# Mutational trials of an antibody Fv against ribosomal protein eL14

The target was large ribosomal subunit protein eL14: MVFERFVEIGRVAFVAVGKNRGTLCAIVDVIDQKRALVDGPCTGFPRQQIRLKKLHLTSFKIRIPHSARTGTVRKAWEKAEVEKKWRATTWAKKLAAKKRKANMTDFDRYKLMRAKQKRTRIINTEVNKLKKAKKEAAAAK

The starting Fv, numbered sequentially along its heavy chain (HC) and light chain (LC), was: VH: QVQLVQSGAEVKKPGASVKVSCKAFGYTSTISKVHWVRQAPGQGLEWVGWIFINSGDTNYAQKFQGRVTMTRDTSISTAYMELSRLRSDDTAVYYCARIDYLPDPTLIWGQGTMVTVSS VL: DIQMTQSPSSVSASVGDRVTIACRASESEYIFANWYQQRPGKAPQLLIYATDELESGVPSRFSGSGSGTDFTLTINSLQPEDFATYYCQQDYNGPWTFGGGTKLEIK

Co-folded model of the target and the binder:
């Protein structure tokens, strides 16, 4: 797809900053060029307005009407199996690994550090290849 | 609970303008839309447009583009619809319908305002 | 512009009957239908939200369903208070569009 992630009704977004960073929510309405109405009943993110620059768009979308009620969002989120699909992404796996590392003992931290050094060399080679694919994006909004 | 009270009935001649008000009583939020819907006698419901209370942005049905103006005064929790160059086929009950989007959407209708256009 | 075609325009029925009202959208993707009841001289009242979600305080004899472009309001076991006019409505992409209405009358 040319650019697959637009700010639109039903788009699943990642909260990038603030108290609730790292949670997912759905865009339920676009308030103006800078703000969206979001709701994340399945992730504990209360319905609120938010600046679009505080969100990172995911590839996931749920089927909801404009300004959908919280119960409608919950039902569509569950039907689309958003949590299951999110946990399968590389993005979510990296976040989970980072969280486990923060809770380790000193010995476990050392062991993982050595394994990570090996992986970082491999990953850097692949990241340059992915940059090419990402440059094809065309922003709609 | 929010209640919407609309201005009283109006009788107008063809070519005139009418301005209908819709005042919200109770708790309100500016993250809300007010829709206007009309109903000619014995006829169905017809959407005229909406205004977003926070920004003042509007969206009008193509049929009314150029004849309708929607405004609001947030200090008195009131939305307005003005329809100009009235014709006899503009005779209808005009309803406002407000959706407050926080914390969860609630749709409330006004009582309607009869606008009669006759020579 | 999404158009909503509603049928029938009127129905005569008796208390206790089951009635089905149909509504068809001109476009299929991302369409949800709301259903309203309107009594004479009163504003419309929402019955069904987002195709199949029953509004709070609405009796369970009302139900909604939809597939593709086709949406249905069903009233099981009609009561005297159910004789009114019914409208389908969509609100996708900003504008509201109403069906032509169905007047439900006592036989």
């Amino acid at each position: 797809m040319v650019f697959e992630r637009f700010v639109e009704i039903g788009r699943v977004a990642f909260v990038a900053v603030g108290k609730n960073r790292g949670t997912l929510c759905a865009i339920v309405d676009v308030i103006d060029q800078k703000r969206a109405l979001v709701d994340g009943p399945c992730t504990g993110f209360p319905r609120q307005q938010i600046r679009l620059k505080k969100l990172h768009l995911t590839s996931f979308k749920i089927r909801i009407p404009h300004s959908a009620r919280t119960g409608t969002v919950r039902k569509a989120w569950e039907k689309a199996e958003v949590e299951k699909k999110w946990r399968a992404t590389t993005w979510a796996k990296k976040l989970a690994a980072k969280k486990r590392k923060a809770n380790m003992t000193d010995f476990d931290r050392y062991k993982l550090m050595r394994a990570k050094q090996k992986r970082t060399r491999i990953i850097n080679t692949e990241v340059n290849k992915l940059k090419k694919a990402k440059k094809e994006a065309a922003a709609a909004k | 609970q929010v209640q919407l009270v609309q201005s009283g009935a109006e009788v107008k001649k063809p070519g005139a303008s009418v301005k209908v008000s819709c005042k919200a009583f109770g708790y309100t939020s500016t993250i809300s839309k007010v829709h206007w819907v009309r109903q000619a006698p014995g006829q169905g419901l017809e959407w005229v447009g909406w205004i977003f209370i926070n920004s003042g942005d509007t969206n009008y049905a193509q049929k009314f583009q150029g004849r309708v103006t929607m405004t609001r005064d947030t200090s008195i929790s009131t939305a307005y619809m003005e329809l100009s160059r009235l014709r006899s086929d503009d005779t209808a009950v005009y309803y406002c319908a407000r959706i407050d989007y926080l914390p969860d959407p609630t749709l409330i209708w006004g009582q309607g305002t009869m606008v009669t256009v006759s020579s | 512009d999404i158009q909503m075609t509603q049928s029938p325009s009127s129905v005569s029925a008796s208390v206790g009957d089951r009635v089905t009202i149909a509504c068809r959208a001109s476009e299929s993707e991302y369409i949800f239908a709301n259903w309203y009841q309107q009594r004479p001289g009163k504003a419309p009242q929402l019955l069904i939200y987002a195709t199949d979600e029953l509004e709070s305080g609405v009796p369970s004899r009302f139900s909604g369903s939809g597939s593709g472009t086709d949406f249905t309001l069903t009233i099981n076991s009609l009561q005297p208070e159910d004789f009114a006019t019914y409208y389908c409505q969509q609100d996708y992409n900003g504008p509201w569009t109403f069906g032509g209405g169905t007047k439900l009358e006592i036989k």

All structures and changes in binding described here were computational predictions, not laboratory measurements.

Trial 1. Following LC D52S, the Fv was predicted to bind less tightly than the starting design. LC D52, in CDR-L2, had formed a salt bridge with K75 on a target helix. The variant could not be placed reliably on the target, but serine is short and uncharged, so loss of that ion pair was a plausible cause. The starting design remained the current lead.

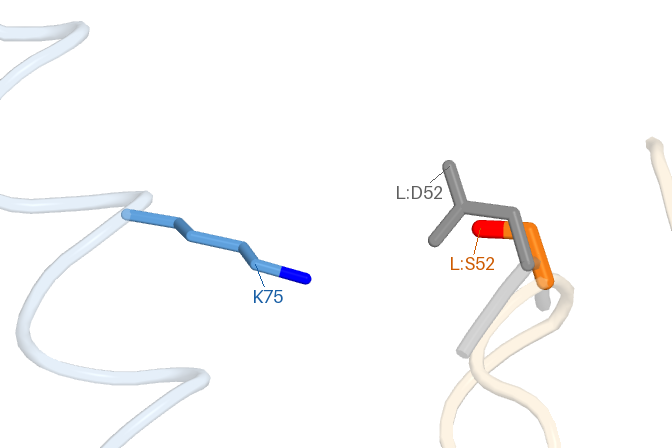
LC D52S near target K75, with the old side chain in gray, the new one in orange and the target in blue. Each close-up shows one of several predicted models, with close polar atoms joined by dashes; some don't hold up in repeat predictions, and the text doesn't count them.

Trial 2. Swapping in LC F32V/Y49L gave a much weaker predicted binder. In the current lead, LC F32 of CDR-L1 lay against target R63, I64 and P65, while framework residue LC Y49 rested on target R69 and hydrogen-bonded to its backbone. Both mutations exchanged a flat ring for a smaller, branched side chain that may have covered this target loop poorly. No dependable pose emerged, and the loss could not be assigned to either mutation. Both were discarded.

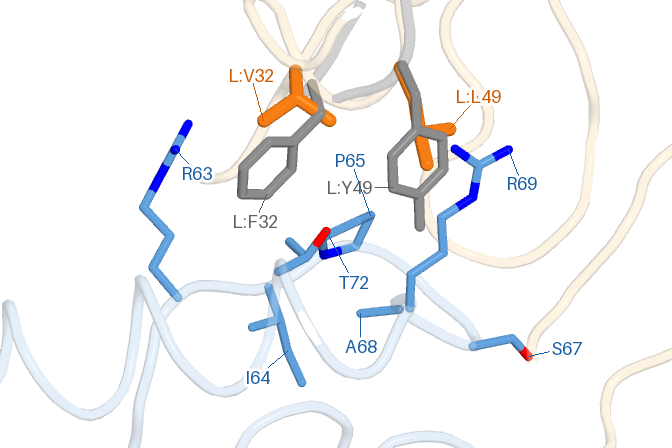
LC F32V/Y49L laid onto the earlier design's pose, with target R63, I64, P65 and R69 among the residues drawn.

Trial 3. With LC Y49W, modelled binding weakened sharply. Tryptophan is aromatic, but it is bulkier than tyrosine and lacks its hydroxyl. Aromatic character alone therefore seemed insufficient beside target R69, where the size and shape of tyrosine may have mattered. The new contacts could not be established, and the mutation was dropped.

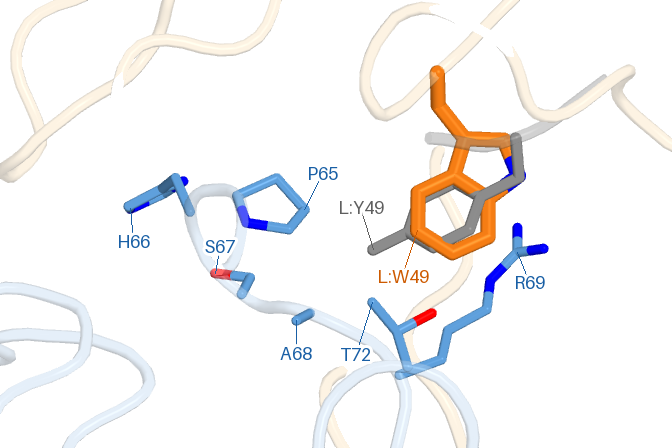
LC Y49W beside target P65 to R69 and T72.

Trial 4. Predicted binding, given LC Y49P, fell steeply. Proline offers no extended ring to lay against target R69, and its constrained backbone could also have disturbed the framework. The pose was too uncertain to distinguish these explanations. LC Y49 was retained.

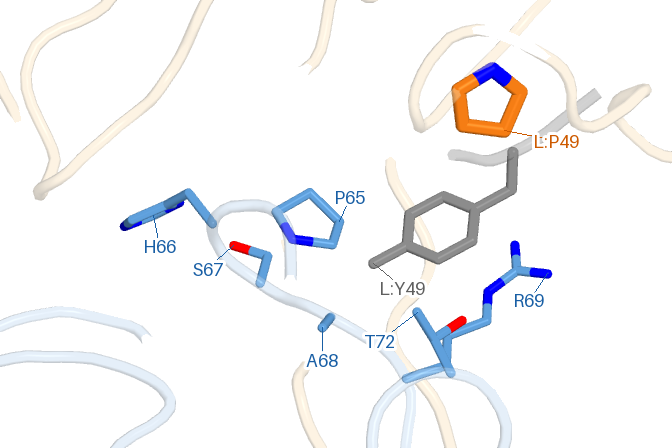
LC Y49P with target R69 and the surrounding residues.

Trial 5. Binding after LC Y30F was predicted to be about unchanged. This CDR-L1 position only grazed target R63, whether it held tyrosine or phenylalanine, which suggested that the hydroxyl contributed little. The mutation was not carried forward.

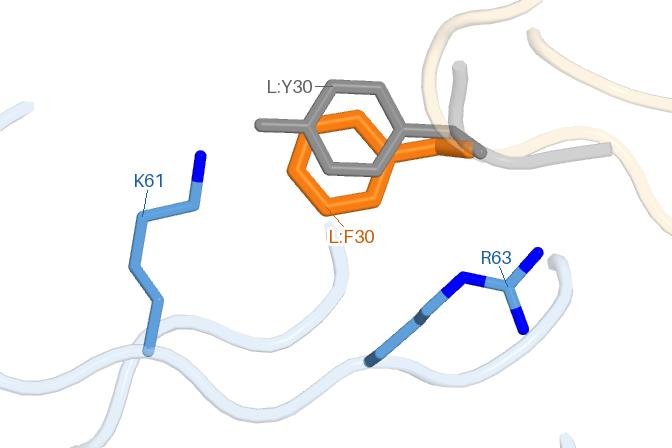
LC Y30F near target K61 and R63.

Trial 6. After HC D104I/LC G94K, the computed affinity was lower. HC D104 of CDR-H3 had lain against target R69 and hydrogen-bonded to the backbone of T70, whereas LC G94 of CDR-L3 had only brushed target H66. An isoleucine side chain cannot accept a hydrogen bond, and lysine added bulk and positive charge near a basic stretch of the target. Either could have been responsible, and the variant yielded no trustworthy pose. Neither was kept.

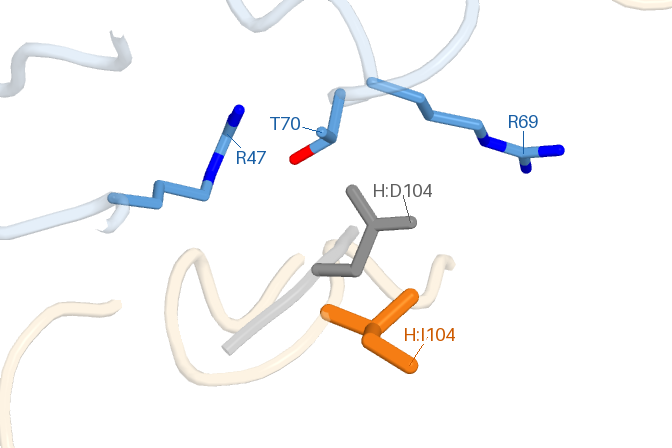
HC D104I with target R47, R69 and T70.

Trial 7. Following LC E55Y, the Fv was expected to bind far less tightly. LC E55 of CDR-L2 had made a salt bridge with target R69. Although the variant's placement was unresolved, a large neutral ring would remove that charge pairing and might crowd the other binder residues around the arginine. The current lead stood.

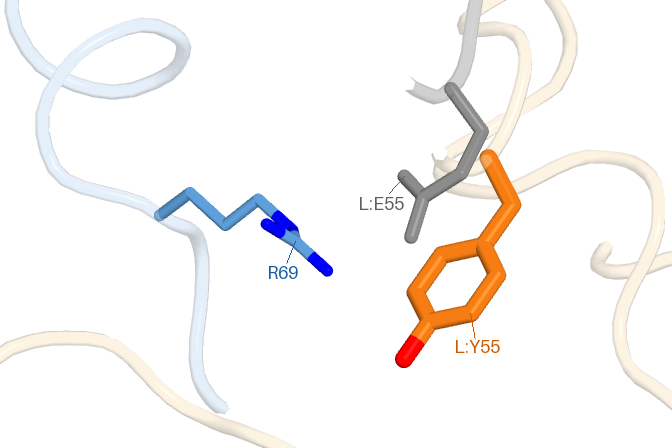
LC E55Y beside target R69.

Trial 8. Swapping in LC N93G left predicted binding much like that of the current lead. The backbone of this CDR-L3 residue had hydrogen-bonded to target H66, and glycine kept only a marginal contact there. Neither that bond nor the asparagine side chain appeared essential. The mutation was not adopted.

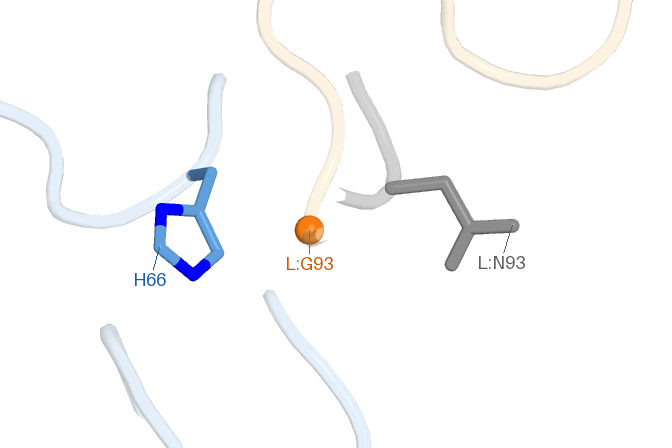
LC N93G beside target H66.

Trial 9. With HC P105A, predicted binding improved. The CDR-H3 proline had sat against target R47 and R69; alanine instead made a hydrogen bond to R69 through its own backbone. Nearby, HC D104 gained a salt bridge with target R47, and HC Y101 exchanged its backbone hydrogen bond to R47 for a hydrogen bond to target S67. Removing the proline ring frees the main chain, which probably allowed the loop to settle into better polar contacts. This variant became the current lead.

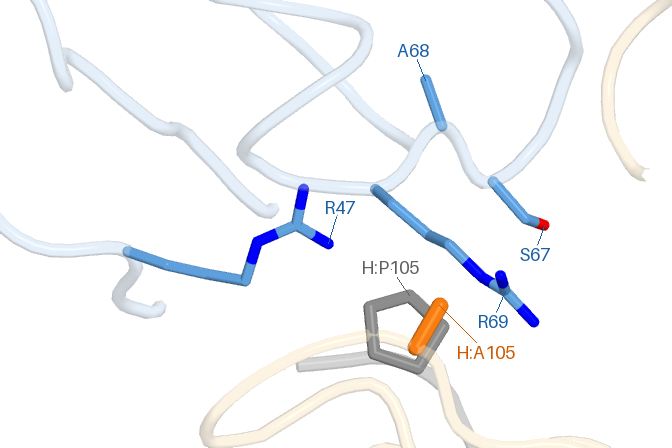
HC P105A with target R47, S67, A68 and R69.

Trial 10. Modelled binding, given HC D104Q/LC E53D, dropped substantially. HC Q104 kept the hydrogen bond to the target T70 backbone and also bonded to its side chain, but lost the R47 salt bridge and the packing against R69 and T70. In CDR-L2, LC D53 preserved the hydrogen bond to target T72 and the salt bridge with K75, though it no longer lay against T72. HC Y101 regained its backbone bond to target R47, and LC Y49 lost its bond to the R69 backbone. Removal of the negative charge beside R47 was a plausible cause, but the mutations were not separated. Both were rejected.

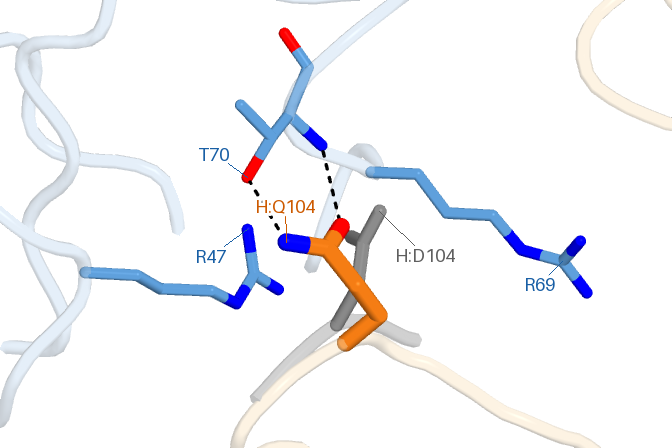
HC D104Q with target R47, R69 and T70.

Trial 11. Binding after HC N54Q/L102Q was predicted to be greatly reduced. In CDR-H2, HC Q54 kept the asparagine's hydrogen bond to target R35 and also reached Q49. In CDR-H3, HC Q102 replaced the leucine's packing against target R47 with a hydrogen bond to that residue's backbone. The added bonds may not have repaid the cost of burying polar groups and losing a nonpolar contact, although neither mutation was tested alone. The current lead was unchanged.

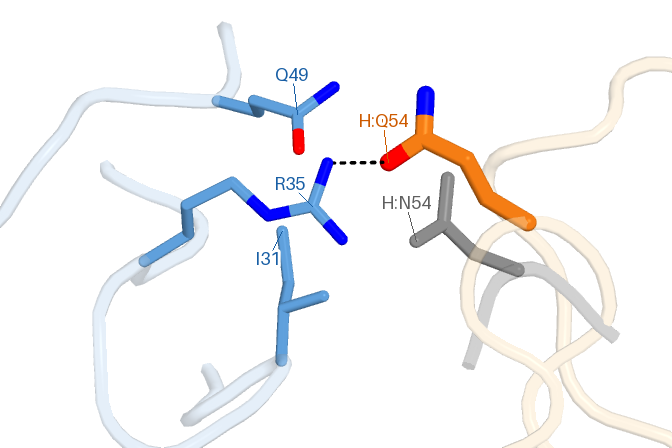
HC N54Q with target I31, R35 and Q49.

Trial 12. After HC D57W, the predicted affinity was higher. The CDR-H2 aspartate had scarcely reached target I31, whereas tryptophan lay across target D32 and Q33, where a strand runs into a loop. HC S55 gained packing against target I31 and a hydrogen bond to its backbone, and HC I31 of CDR-H1 met target Q49. The broad ring probably extended the interface, and removing a negative charge near target D32 may also have helped. HC D57W joined HC P105A in the current lead.

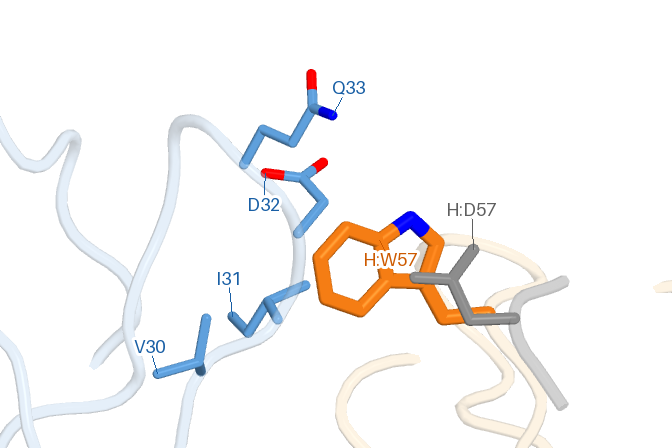
HC D57W with target V30, I31, D32 and Q33.

Trial 13. Following HC W57K/Y101Q, the Fv was predicted to bind about as tightly as the current lead. Lysine made no persistent contact in place of the tryptophan, HC S55 lost its hold on target I31, and HC K33 lost a hydrogen bond to target H66. HC Q101, like tyrosine, touched target L37 and hydrogen-bonded to D29 and S67, and it also bonded to R47 through both side chain and backbone. Gains in CDR-H3 may thus have offset losses in CDR-H2. The pair was not carried forward.

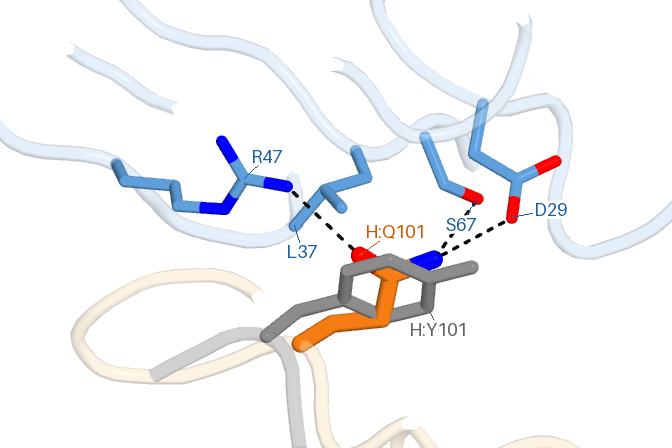
HC Y101Q with target D29, L37, R47 and S67.

Trial 14. Swapping in LC E55D produced a binder of similar predicted strength. Aspartate maintained the salt bridge with target R69 despite its shorter reach. Taken with LC E55Y, this suggested that negative charge mattered more here than exact length. The current lead kept its glutamate.

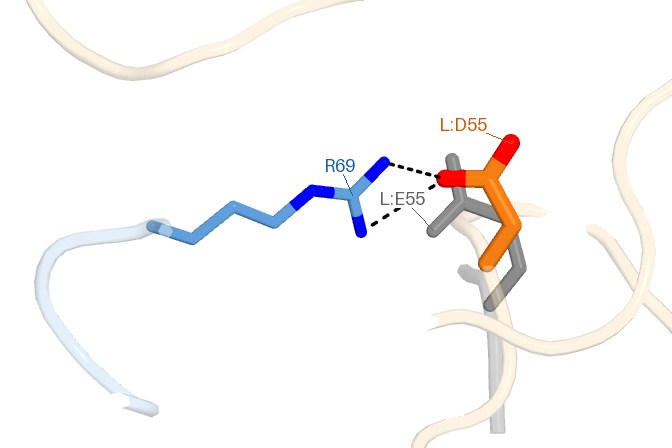
LC E55D beside target R69.

Trial 15. With LC F32H, computed binding held steady. Histidine stayed against target P65 but gave up the phenylalanine's packing with R63 and I64. A flat ring against the proline may have been sufficient at this position. LC F32 was retained.

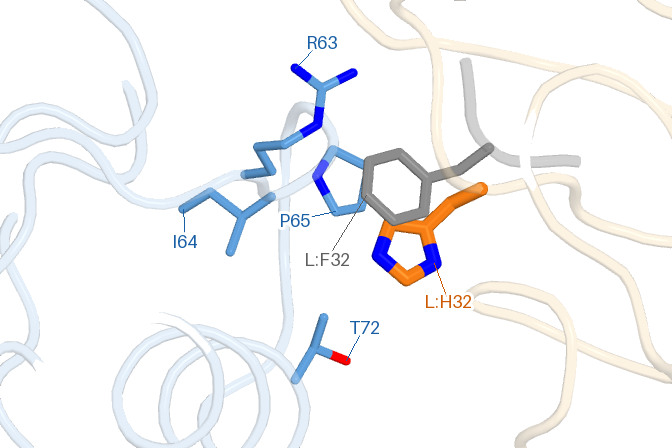
LC F32H with target R63, I64, P65 and T72.

Trial 16. Predicted binding, given HC S55R, declined sharply. The CDR-H2 serine had fitted against target I31 and D32 and hydrogen-bonded to the I31 backbone. Arginine replaced these contacts with a salt bridge to D32, but brought its positive charge close to target R35. Elsewhere, HC N54 lost its packing with target I31 and LC Y49 its bond to the R69 backbone, while HC I31, Y101 and L102 gained contacts with target I31, R47 and L37, respectively. Repulsion and the loss of a close fit probably outweighed the gains, and the mutation was discarded.

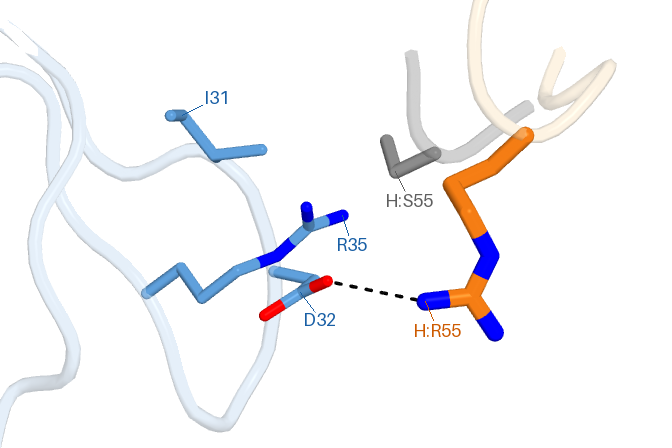
HC S55R with target I31, D32 and R35.

Trial 17. Binding after HC Y101N/L102I was predicted to improve. HC N101 kept the contact with target L37 and the hydrogen bond to S67, gave up the bond to D29 and the packing against S67, and engaged R47 through both side chain and backbone. HC I102 rested against R47 as leucine had. Hydrogen bonds were lost from HC K33 to target H66, from LC Y49 to the R69 backbone and from LC E53 to T72, so these appeared dispensable in this setting. Hydrogen bonding to R47 alongside preserved nonpolar packing may have explained the gain, but neither mutation could be credited alone. Both were kept.

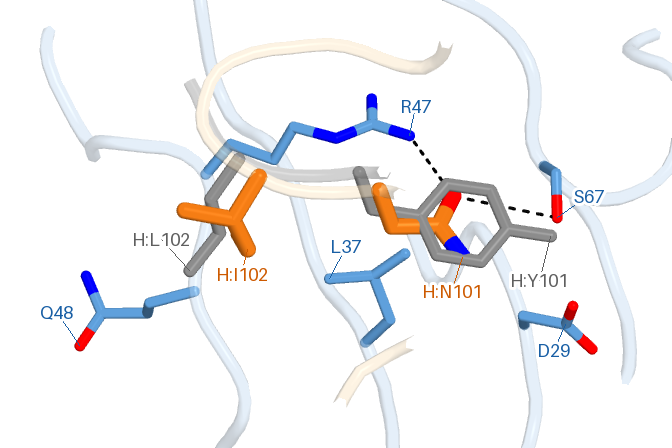
HC Y101N/L102I with target D29, L37, R47, Q48 and S67.

The best design overall carried HC D57W/Y101N/L102I/P105A with an unchanged LC. Its interface was modelled with confidence, and it was predicted to bind far more tightly than the starting Fv.

Its sequence was: VH: QVQLVQSGAEVKKPGASVKVSCKAFGYTSTISKVHWVRQAPGQGLEWVGWIFINSGWTNYAQKFQGRVTMTRDTSISTAYMELSRLRSDDTAVYYCARIDNIPDATLIWGQGTMVTVSS VL: DIQMTQSPSSVSASVGDRVTIACRASESEYIFANWYQQRPGKAPQLLIYATDELESGVPSRFSGSGSGTDFTLTINSLQPEDFATYYCQQDYNGPWTFGGGTKLEIK

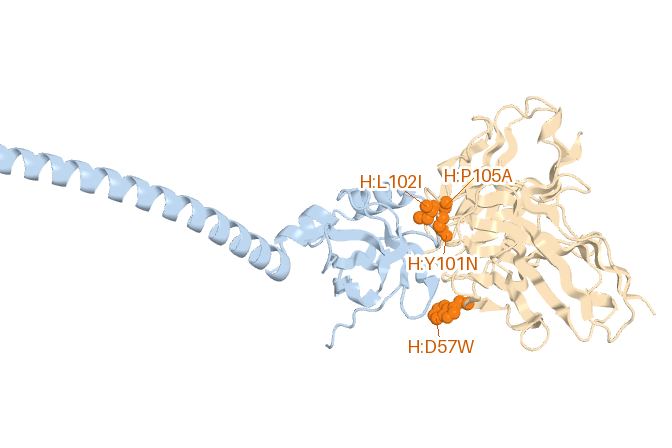
The final complex, with the target in pale blue, the binder in pale orange and side chains that differ from the start as orange spheres.

The predictions favored acidic side chains facing the target's basic residues: LC D52 and E53 at K75, glutamate or aspartate at LC 55 for R69, and HC D104 at R47 and the T70 backbone. Along the target loop from R63 to R69, they favored tyrosine at LC 49 and a flat ring, phenylalanine or histidine, at LC 32. LC 30 and LC 93 tolerated the mutations tried.

In CDR-H3, the preferred combination was a small amide at HC 101 beside target L37, R47 and S67, a branched nonpolar residue at HC 102 against R47, and alanine rather than proline at HC 105. Target D29 to Q33 was best covered by aromatic HC F52 and W57 and small, polar HC N54 and S55, with HC K33 paired to D29, although HC 33 and HC 52 were never varied.

The predictions argued against neutralizing LC D52 or E55, replacing LC Y49, or placing a long, positive side chain near target R35. Less certainly, because the evidence came from paired mutations, they also disfavored removing the charge at HC 104 or making HC 102 polar, even where a new hydrogen bond formed.